User: How does this 64-residue minibinder sit on its target, a glycoside hydrolase family 3 N-terminal domain-containing protein from Rhodococcus erythropolis?

Target: MPHSEIARIAAAFVHGVQTSGVAAIAKHFPGFPVLEHDPAAKDTAVGAKGWSTKTLTPFKAVVNAGVSRMMIGPAIVEAVDPTAPTTASSITVRASQEDLGFRGVVGSDDLDSPATARGRAPAETALASLLAGADRLLIPGGDEVATVAKSLAAAAVRNPIVGERLRNAANRVRALVNATDLCDFPGKQKRG

Starting design: DDDLLEQIRKRLKKGRVELIFDVDEDGEIVIINVYSEDDERVILRVYRDDDGDIRYVVEPDDDD

Here is the predicted structure of the unmutated complex.
């Protein structure tokens, strides 16, 4: 009952928010109802404990309700992909798209979280997340922003696979903006 | 070139930023929109010049 009730409430929320012209975000896919360790701690994996395919029920409901955005979680969810943090897991992103039918914008969680970064530099983590299927990246501010942006741009020119991913990400974001042009309305503090 | 990257660094403070990608009409210019927590925006345009070199320009995010 809890998963089905959560799914019903979440779908109603998505309908209500998006009918008012605001993009809703489903997070943190694929879900981790029980954490063994703080995801901010290095080397933390979200264990299979408590995660099952029923964890996807609320996500499937919001995808069916037309949720615009999905945020992928920071840690390894071993039952889905034991080889990569979710932010760098193409298997996880493809599951949202192919199994649940999600066609909106995929955003990363904090790419500097220890569970995600696992000792890698921000530029490496950002590239891995883009390649995995994230369309928007959340990174720490400050000095690393320029390094990450330059590194992604250089990779996009140098590597056709990265360029294609970046272009696909751009197209998904553009499609979302066009579909929800109310996101730029004065209610979002934009003056016209 | 390095002056433009320094402008990005000076304008984006602590906290998190979100990178949002775009391309121009022909798909030849990569655009990286950088959004800060304080709603400050920096637009980085990245393109290949006639010699094939990567260039970038930091643009102000002003609404007229």
């Amino acid at each position: 009952m809890p998963h089905s009730e959560i799914a019903r409430i979440a779908a109603a929320f998505v309908h209500g928010v998006q009918t008012s012209g605001v993009a809703a975000i489903a997070k943190h896919f694929p879900g981790f109802p029980v954490l063994e360790h703080d995801p901010a701690a290095k080397d933390t994996a979200v264990g299979a404990k408590g995660w099952s395919t029923k964890t996807l029920t609320p996500f499937k409901a919001v995808v069916n309700a037309g949720v615009s955005r999905m945020m992928i979680g920071p840690a390894i969810v071993e039952a889905v992909d034991p080889t990569a943090p979710t932010t760098a897991s193409s298997i996880t992103v493809r599951a949202s798209q192919e199994d649940l039918g999600f066609r909106g914008v995929v955003g990363s969680d904090d790419l500097d979280s220890p569970a995600t970064a696992r000792g890698r530099a921000p530029a490496e983590t950002a590239l891995a997340s883009l390649l995995a299927g994230a369309d928007r990246l959340l990174i720490p501010g400050g000095d690393e922003v320029a390094t990450v942006a330059k590194s992604l741009a250089a990779a996009a020119v140098r590597n056709p696979i990265v360029g294609e991913r970046l272009r696909n990400a751009a197209n998904r974001v553009r499609a979302l903006v066009n579909a929800t042009d109310l996101c730029d309305f004065p209610g979002k503090q934009k003056r016209g | 070139d390095d002056d433009l990257l320094e402008q990005i660094r000076k304008r984006l403070k602590k906290g998190r930023v979100e990178l949002i990608f775009d391309v121009d009409e022909d798909g030849e210019i990569v655009i990286i929109n950088v959004y800060s927590e304080d709603d400050e925006r920096v637009i980085l345009r990245v393109y290949r010049d006639d010699d094939g070199d990567i260039r970038y320009v930091v643009e102000p995010d002003d609404d007229d």

Reply: The predictions find no reliable placement for it. Nothing here has been made or tested, so all structures and binding effects are computed. Each candidate is built on the best design so far and compared with it.

User: I'm tempted to drop I20L. Would that mean missing a better binder?

Reply: No, drop it; predicted binding declines. The mutation moves a side-chain branch away from the backbone in the binder's first strand. Isoleucine generally suits strands better than leucine, but neither version docks reliably, so contacts cannot explain the result.

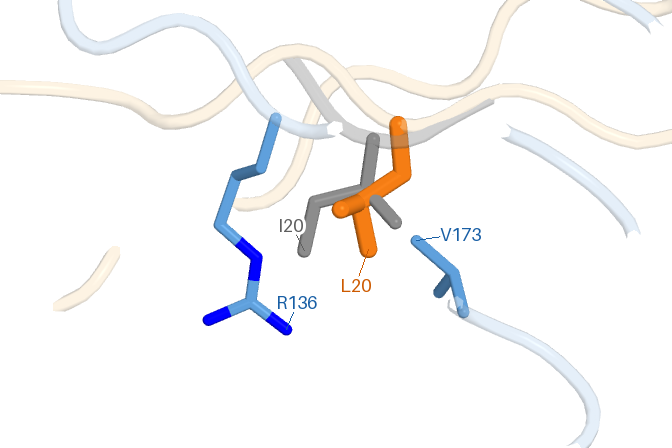
Binder mutation I20L beside target R136 and V173, with the old side chain gray, the new one orange and target residues blue. Here and below, any dashes link polar atoms that lie close in one sampled model; only those that persist from model to model count as bonds in the text.

User: True or false: V17L in the binder would favor binding.

Reply: False; it is predicted to disfavor binding. This first-strand side chain grows by one carbon, but there is still no settled interface to interpret. The starting design stays.

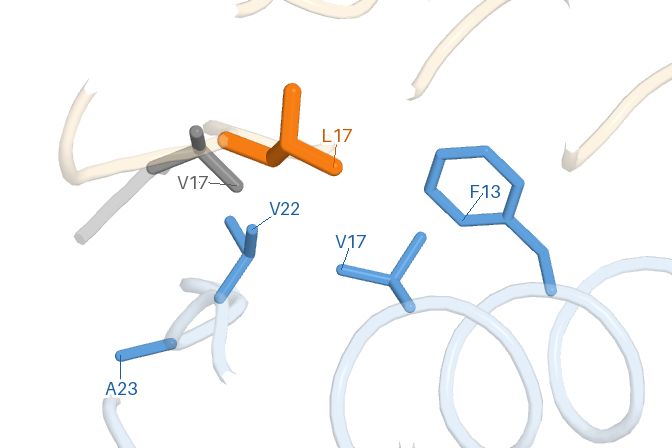
Binder mutation V17L, with the old binder laid onto the new pose, near the target's F13, V17, V22 and A23.

User: What does V30P do to affinity?

Reply: It raises predicted affinity greatly and is carried forward. The binder now docks in a defined way, with its first strand paired along target L137 to I139. P30, in the second strand, rests against target helix residues A156, V157 and L166. Proline's ring may fit that nonpolar patch while restricting the backbone to a useful shape.

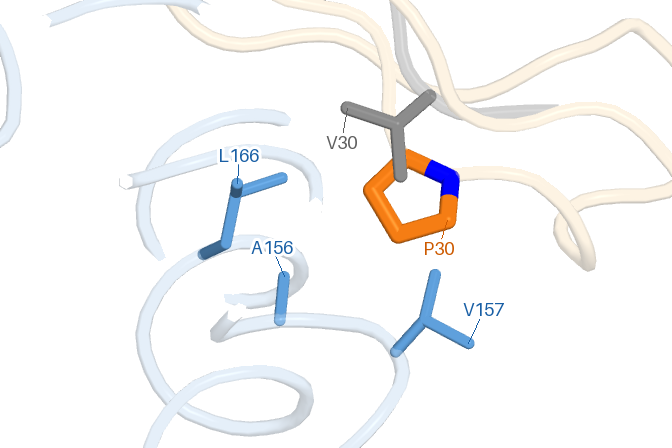
V30P beside target A156, V157 and L166.

User: Assuming the V34L candidate were built, would it beat the best design so far?

Reply: Probably not; they are predicted to be about even, so valine stays. This second-strand residue trades target V145 for A149. Elsewhere, binder I8 and L44 gain packing against the same helix, while binder V17 and L19 lose some against the target strand. These shifts may cancel out.

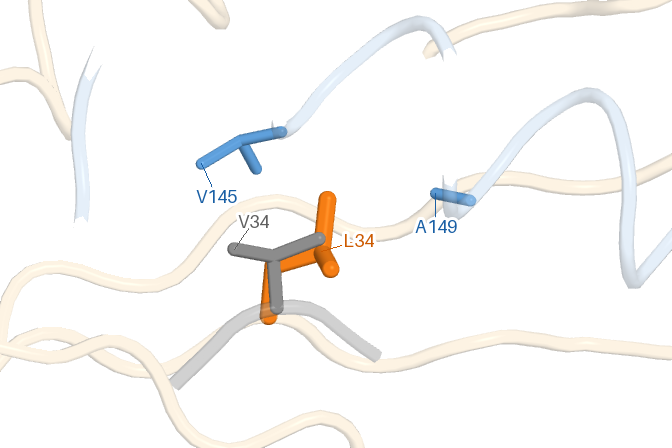
V34L beside target V145 and A149.

User: Evaluate R16K+V23W+I32Y: better binder, worse binder, or equivalent?

Reply: Far worse in the predictions, with no dependable docking left. Beforehand, binder R16 forms a salt bridge with target D110, while V23, further along the first strand, touches target R167 and makes a backbone hydrogen bond to R174. Second-strand I32 nestles among target A149, L152, A153 and L166. Lysine keeps the charge, so crowding by the two aromatic rings is plausible, but no single mutation can be blamed.

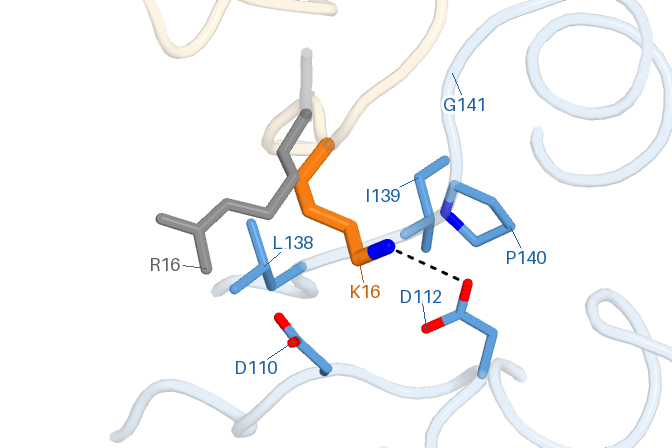
R16K beside target D110, L138 and P140.

User: Would I miss a better binder by skipping D22L?

Reply: No; predicted binding falls sharply, and the binder loses its defined position. D22 in the first strand forms a salt bridge with target R174. Leucine cannot pair with that positive charge, which suggests the bridge is an important anchor.

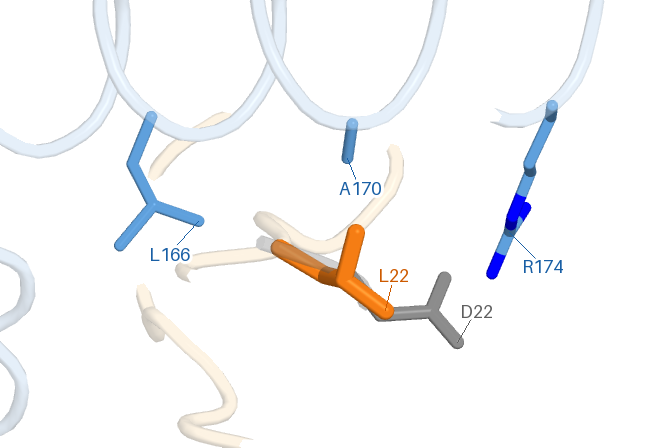
D22L, with the variant laid onto the earlier design's pose, near target L166, A170 and R174.

User: True or false: Y35E would improve on the best design so far.

Reply: False; it is expected to weaken binding. Second-strand Y35 has no consistent target contact, and glutamate only grazes target R136. Packing shifts elsewhere, with binder I32 losing target L166 and binder L5 gaining target A146. The contacts give no clear cause, though tyrosine may support the binder's own fold.

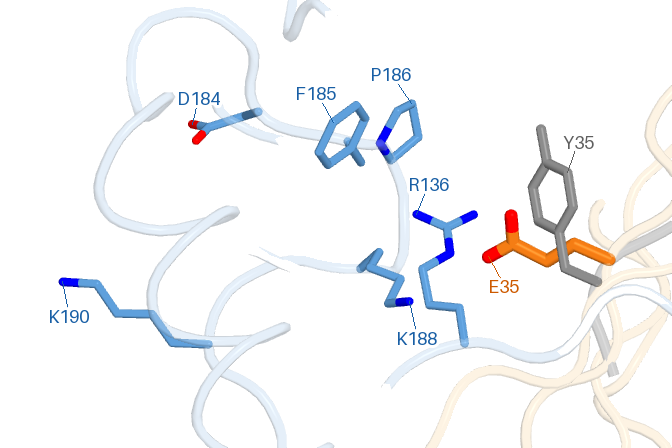
Y35E with target R136, D184, F185 and P186.

User: What does G15S+E18Q+D22R do to affinity?

Reply: It lowers predicted affinity. In the binder's loop, S15 keeps glycine's backbone hydrogen bond with target G141. In the first strand, E18 has salt bridges to target R69 and R136, whereas neutral Q18 hydrogen-bonds to and lies against R136. Binder R22 gives up the bridge to target R174 and merely brushes L166, A170 and V173. Removing acids that face arginines probably hurts, although the mutations' effects cannot be separated.

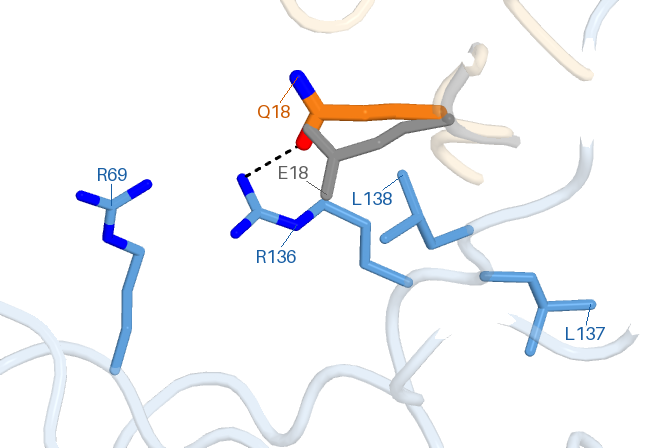
E18Q beside target R69, R136, L137 and L138.

User: If K13R+L19I+V34L were built, would it beat the best design so far?

Reply: Most likely, yes, by a large predicted margin, and all three join V30P. In the binder's loop, K13 has no lasting target contact, but R13 makes a backbone-to-backbone hydrogen bond with target G142. First-strand I19 keeps leucine's backbone bond to target L137 and its packing with L137 and I139, and also reaches L152. Binder L34 touches target A149 as well as V145.

Longer backbone pairing and fuller nonpolar packing could explain the gain. V34L alone is about neutral, so the benefit seems to need at least one of its companions.

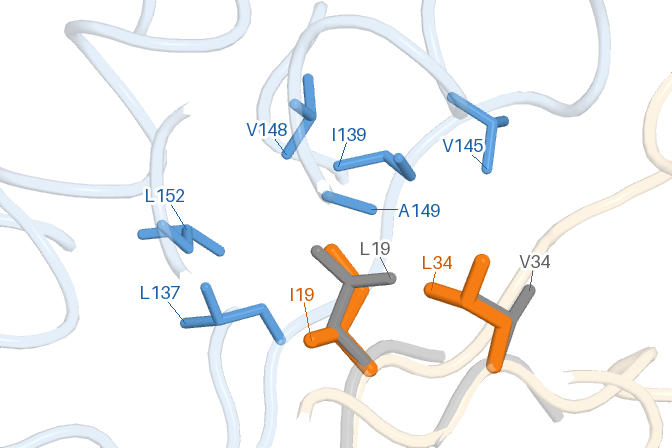
L19I and V34L among target L137, I139, V145, A149 and L152.

User: Is I29L better, worse, or equivalent?

Reply: Better, by prediction, and it is carried forward. In the loop just before binder P30, I29 has no stable target contact, and L29 only skims target V157. Its neighbor P30 gains target A153 and binder L44 gains target A149, while the binder's helix both loses and gains contacts. The benefit may come from a small reseating, since leucine's own contact explains little.

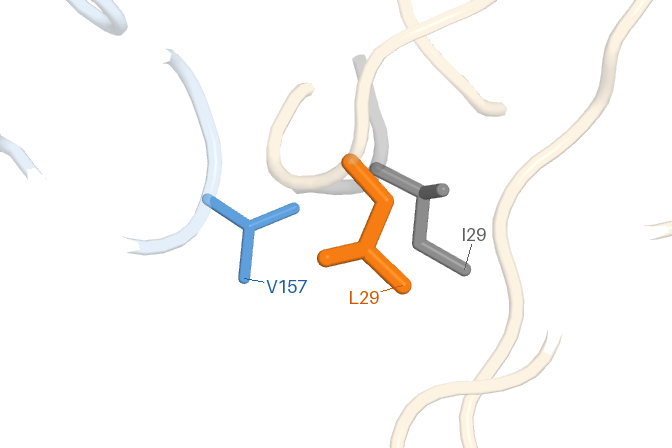
I29L beside target V157.

User: I'm inclined to leave out V17I. Would I lose a better binder?

Reply: No, it is predicted to bind about the same, so valine stays. Both residues make the backbone hydrogen bond with target I139 and lean on V145. Isoleucine also touches target G141, to no evident benefit. Both branch close to the backbone, which may make them equally suited to this strand.

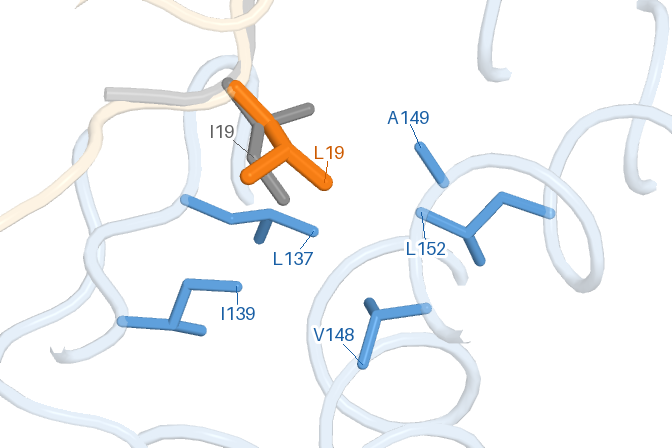
I19L beside target L137, I139 and L152.

User: True or false: I19L+V23E+E40G would favor binding.

Reply: False; predicted binding drops steeply, and no reliable docking remains. Beforehand, first-strand I19 sits against target L137, I139 and L152, and binder V23 against target R167, while third-strand E40 has no regular target contact. Glutamate puts a charge at a packing position, and glycine could loosen the binder's sheet, but this candidate cannot distinguish among the three mutations.

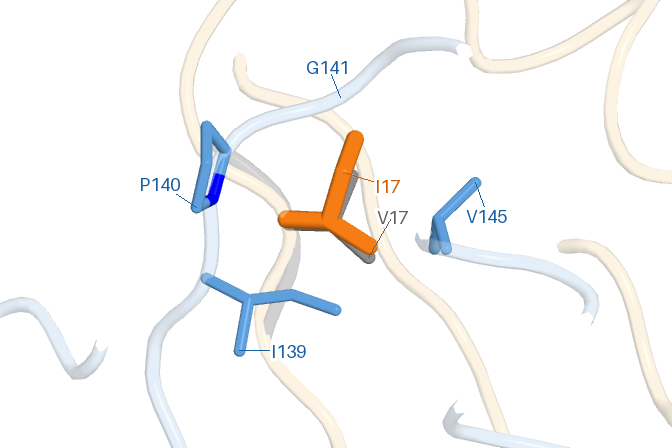
V17I beside target I139, G141 and V145.

Reply: A correction on order: I19L+V23E+E40G comes before V17I. Both are compared with the design that includes I29L, and neither is carried forward.

User: What does F21Y do to affinity?

Reply: Nothing meaningful; predicted affinity holds steady, and phenylalanine stays. This first-strand ring lies against target L130, D135, L137, L152 and L166. Tyrosine keeps those contacts and adds target A169 and A170. The shared aromatic ring probably does the useful work, with the hydroxyl simply tolerated.

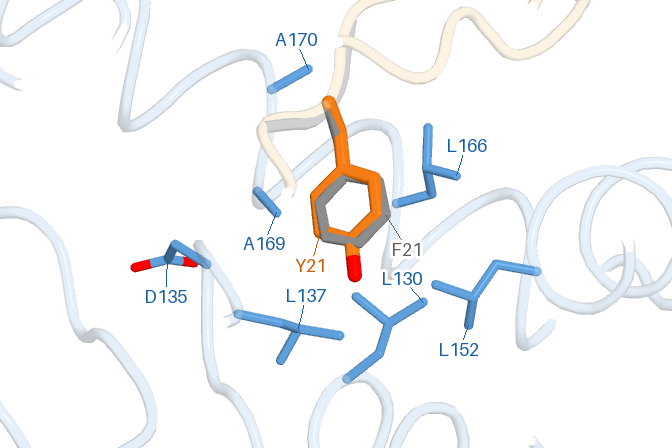
F21Y among target L130, D135, L137, L152, L166, A169 and A170.

User: Would V17L, built on the best design so far, bind better now?

Reply: Probably not; it falls short in the predictions again. Leucine keeps the backbone bond with target I139 and the contact with V145, and adds G141, just as isoleucine does. The contacts therefore don't explain the loss. A preference for strand-favoring side chains branched at the beta carbon would fit all three residues.

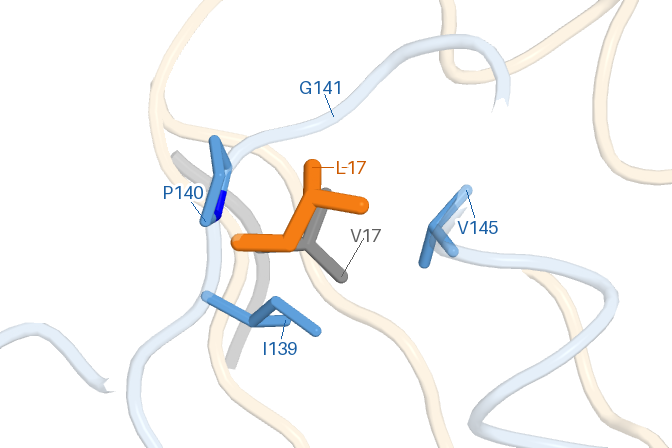
V17L beside target I139, G141 and V145.

User: Evaluate E28Q: better, worse, or equivalent?

Reply: Equivalent in predicted binding, so glutamate stays. Either version of this binder loop residue makes only glancing contact with target R167. With no salt bridge to lose, the charge appears to matter little.

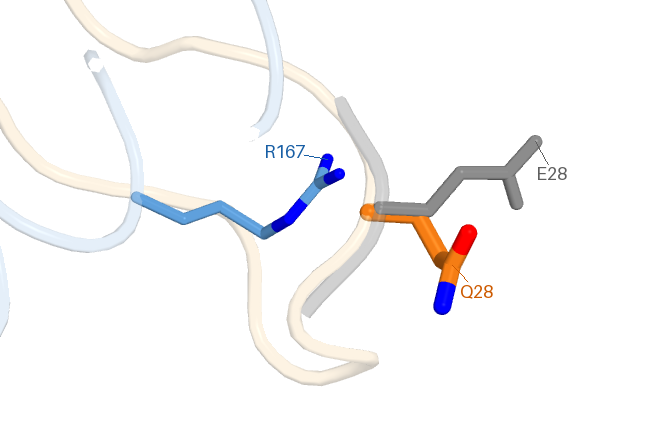
E28Q beside target R167.

User: Would dropping I19L on its own mean missing a better binder?

Reply: No, modelled binding is about the same, and isoleucine stays. Leucine keeps the backbone bond with target L137 and the packing with I139, but loses packing with L137 and L152. Binder I32 picks up target L152, perhaps compensating.

This suggests that the steep loss with I19L+V23E+E40G involves the other mutations, and that L19I alone does not explain the gain from K13R+L19I+V34L. K13R may matter there, but it is never isolated.

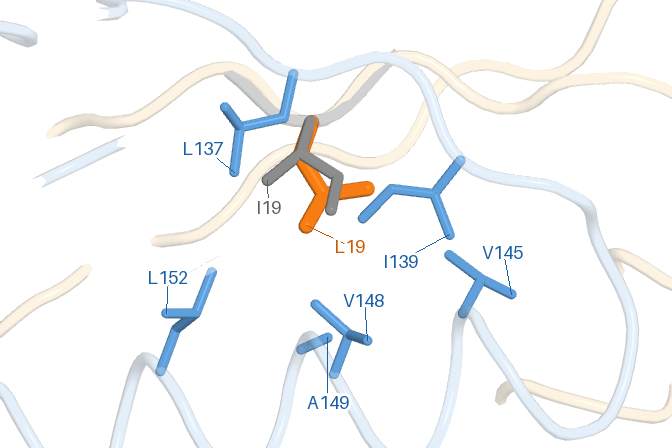
I19L among target L137, I139, V145 and L152.

User: True or false: R16Q would favor binding.

Reply: False; predicted binding is essentially unaffected, so arginine stays. Glutamine replaces this first-strand residue's salt bridge to target D110 with a hydrogen bond and still lies against L138. A neutral polar partner seems sufficient here.

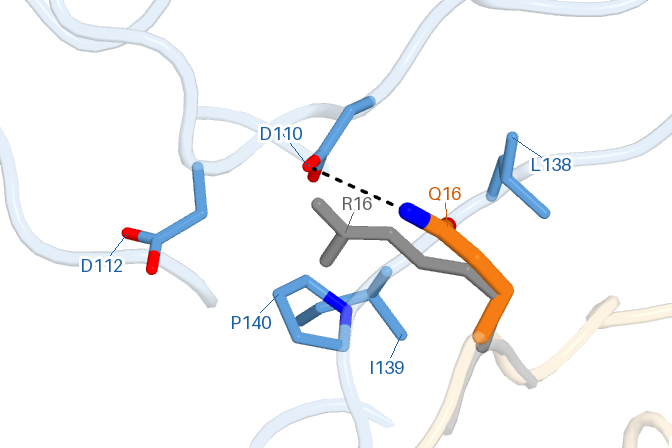
R16Q beside target D110 and L138.

User: Which design comes out best overall?

Reply: The one carrying K13R+L19I+I29L+V30P+V34L, which has a well-defined modelled interface and is predicted to bind far better than the start.

Final design: DDDLLEQIRKRLRKGRVEIIFDVDEDGELPIINLYSEDDERVILRVYRDDDGDIRYVVEPDDDD

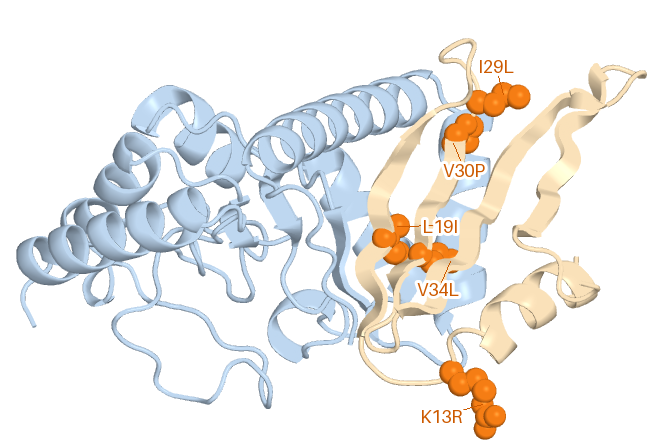
The final complex, with the target pale blue, the binder pale orange and side chains that differ from the start as orange spheres.

User: What does this target want from a binder?

Reply: The predictions favor a strand that pairs with the target's own. Binder positions 17 and 19 make backbone hydrogen bonds to target I139 and L137, and the preceding loop continues the pairing along target G141 and G142. Binder position 17 prefers valine or isoleucine, 19 accepts isoleucine or leucine, and 21 accepts phenylalanine or tyrosine.

Against the target's helices, they favor nonpolar side chains. Proline at binder position 30 gives the clearest single gain, with I32 and L34 packing nearby and leucine preferred to isoleucine at 29. Among polar contacts, they favor binder D22 facing target R174 and, less certainly, binder E18 facing target R136, while position 16 can meet target D110 with arginine or glutamine.

They argue against leucine at binder positions 17 or 22 and glutamate at 35. Bulky aromatics at 23 and 32, glutamate at 23, arginine at 22 and glycine at 40 are also suspect, though each appears only alongside other mutations.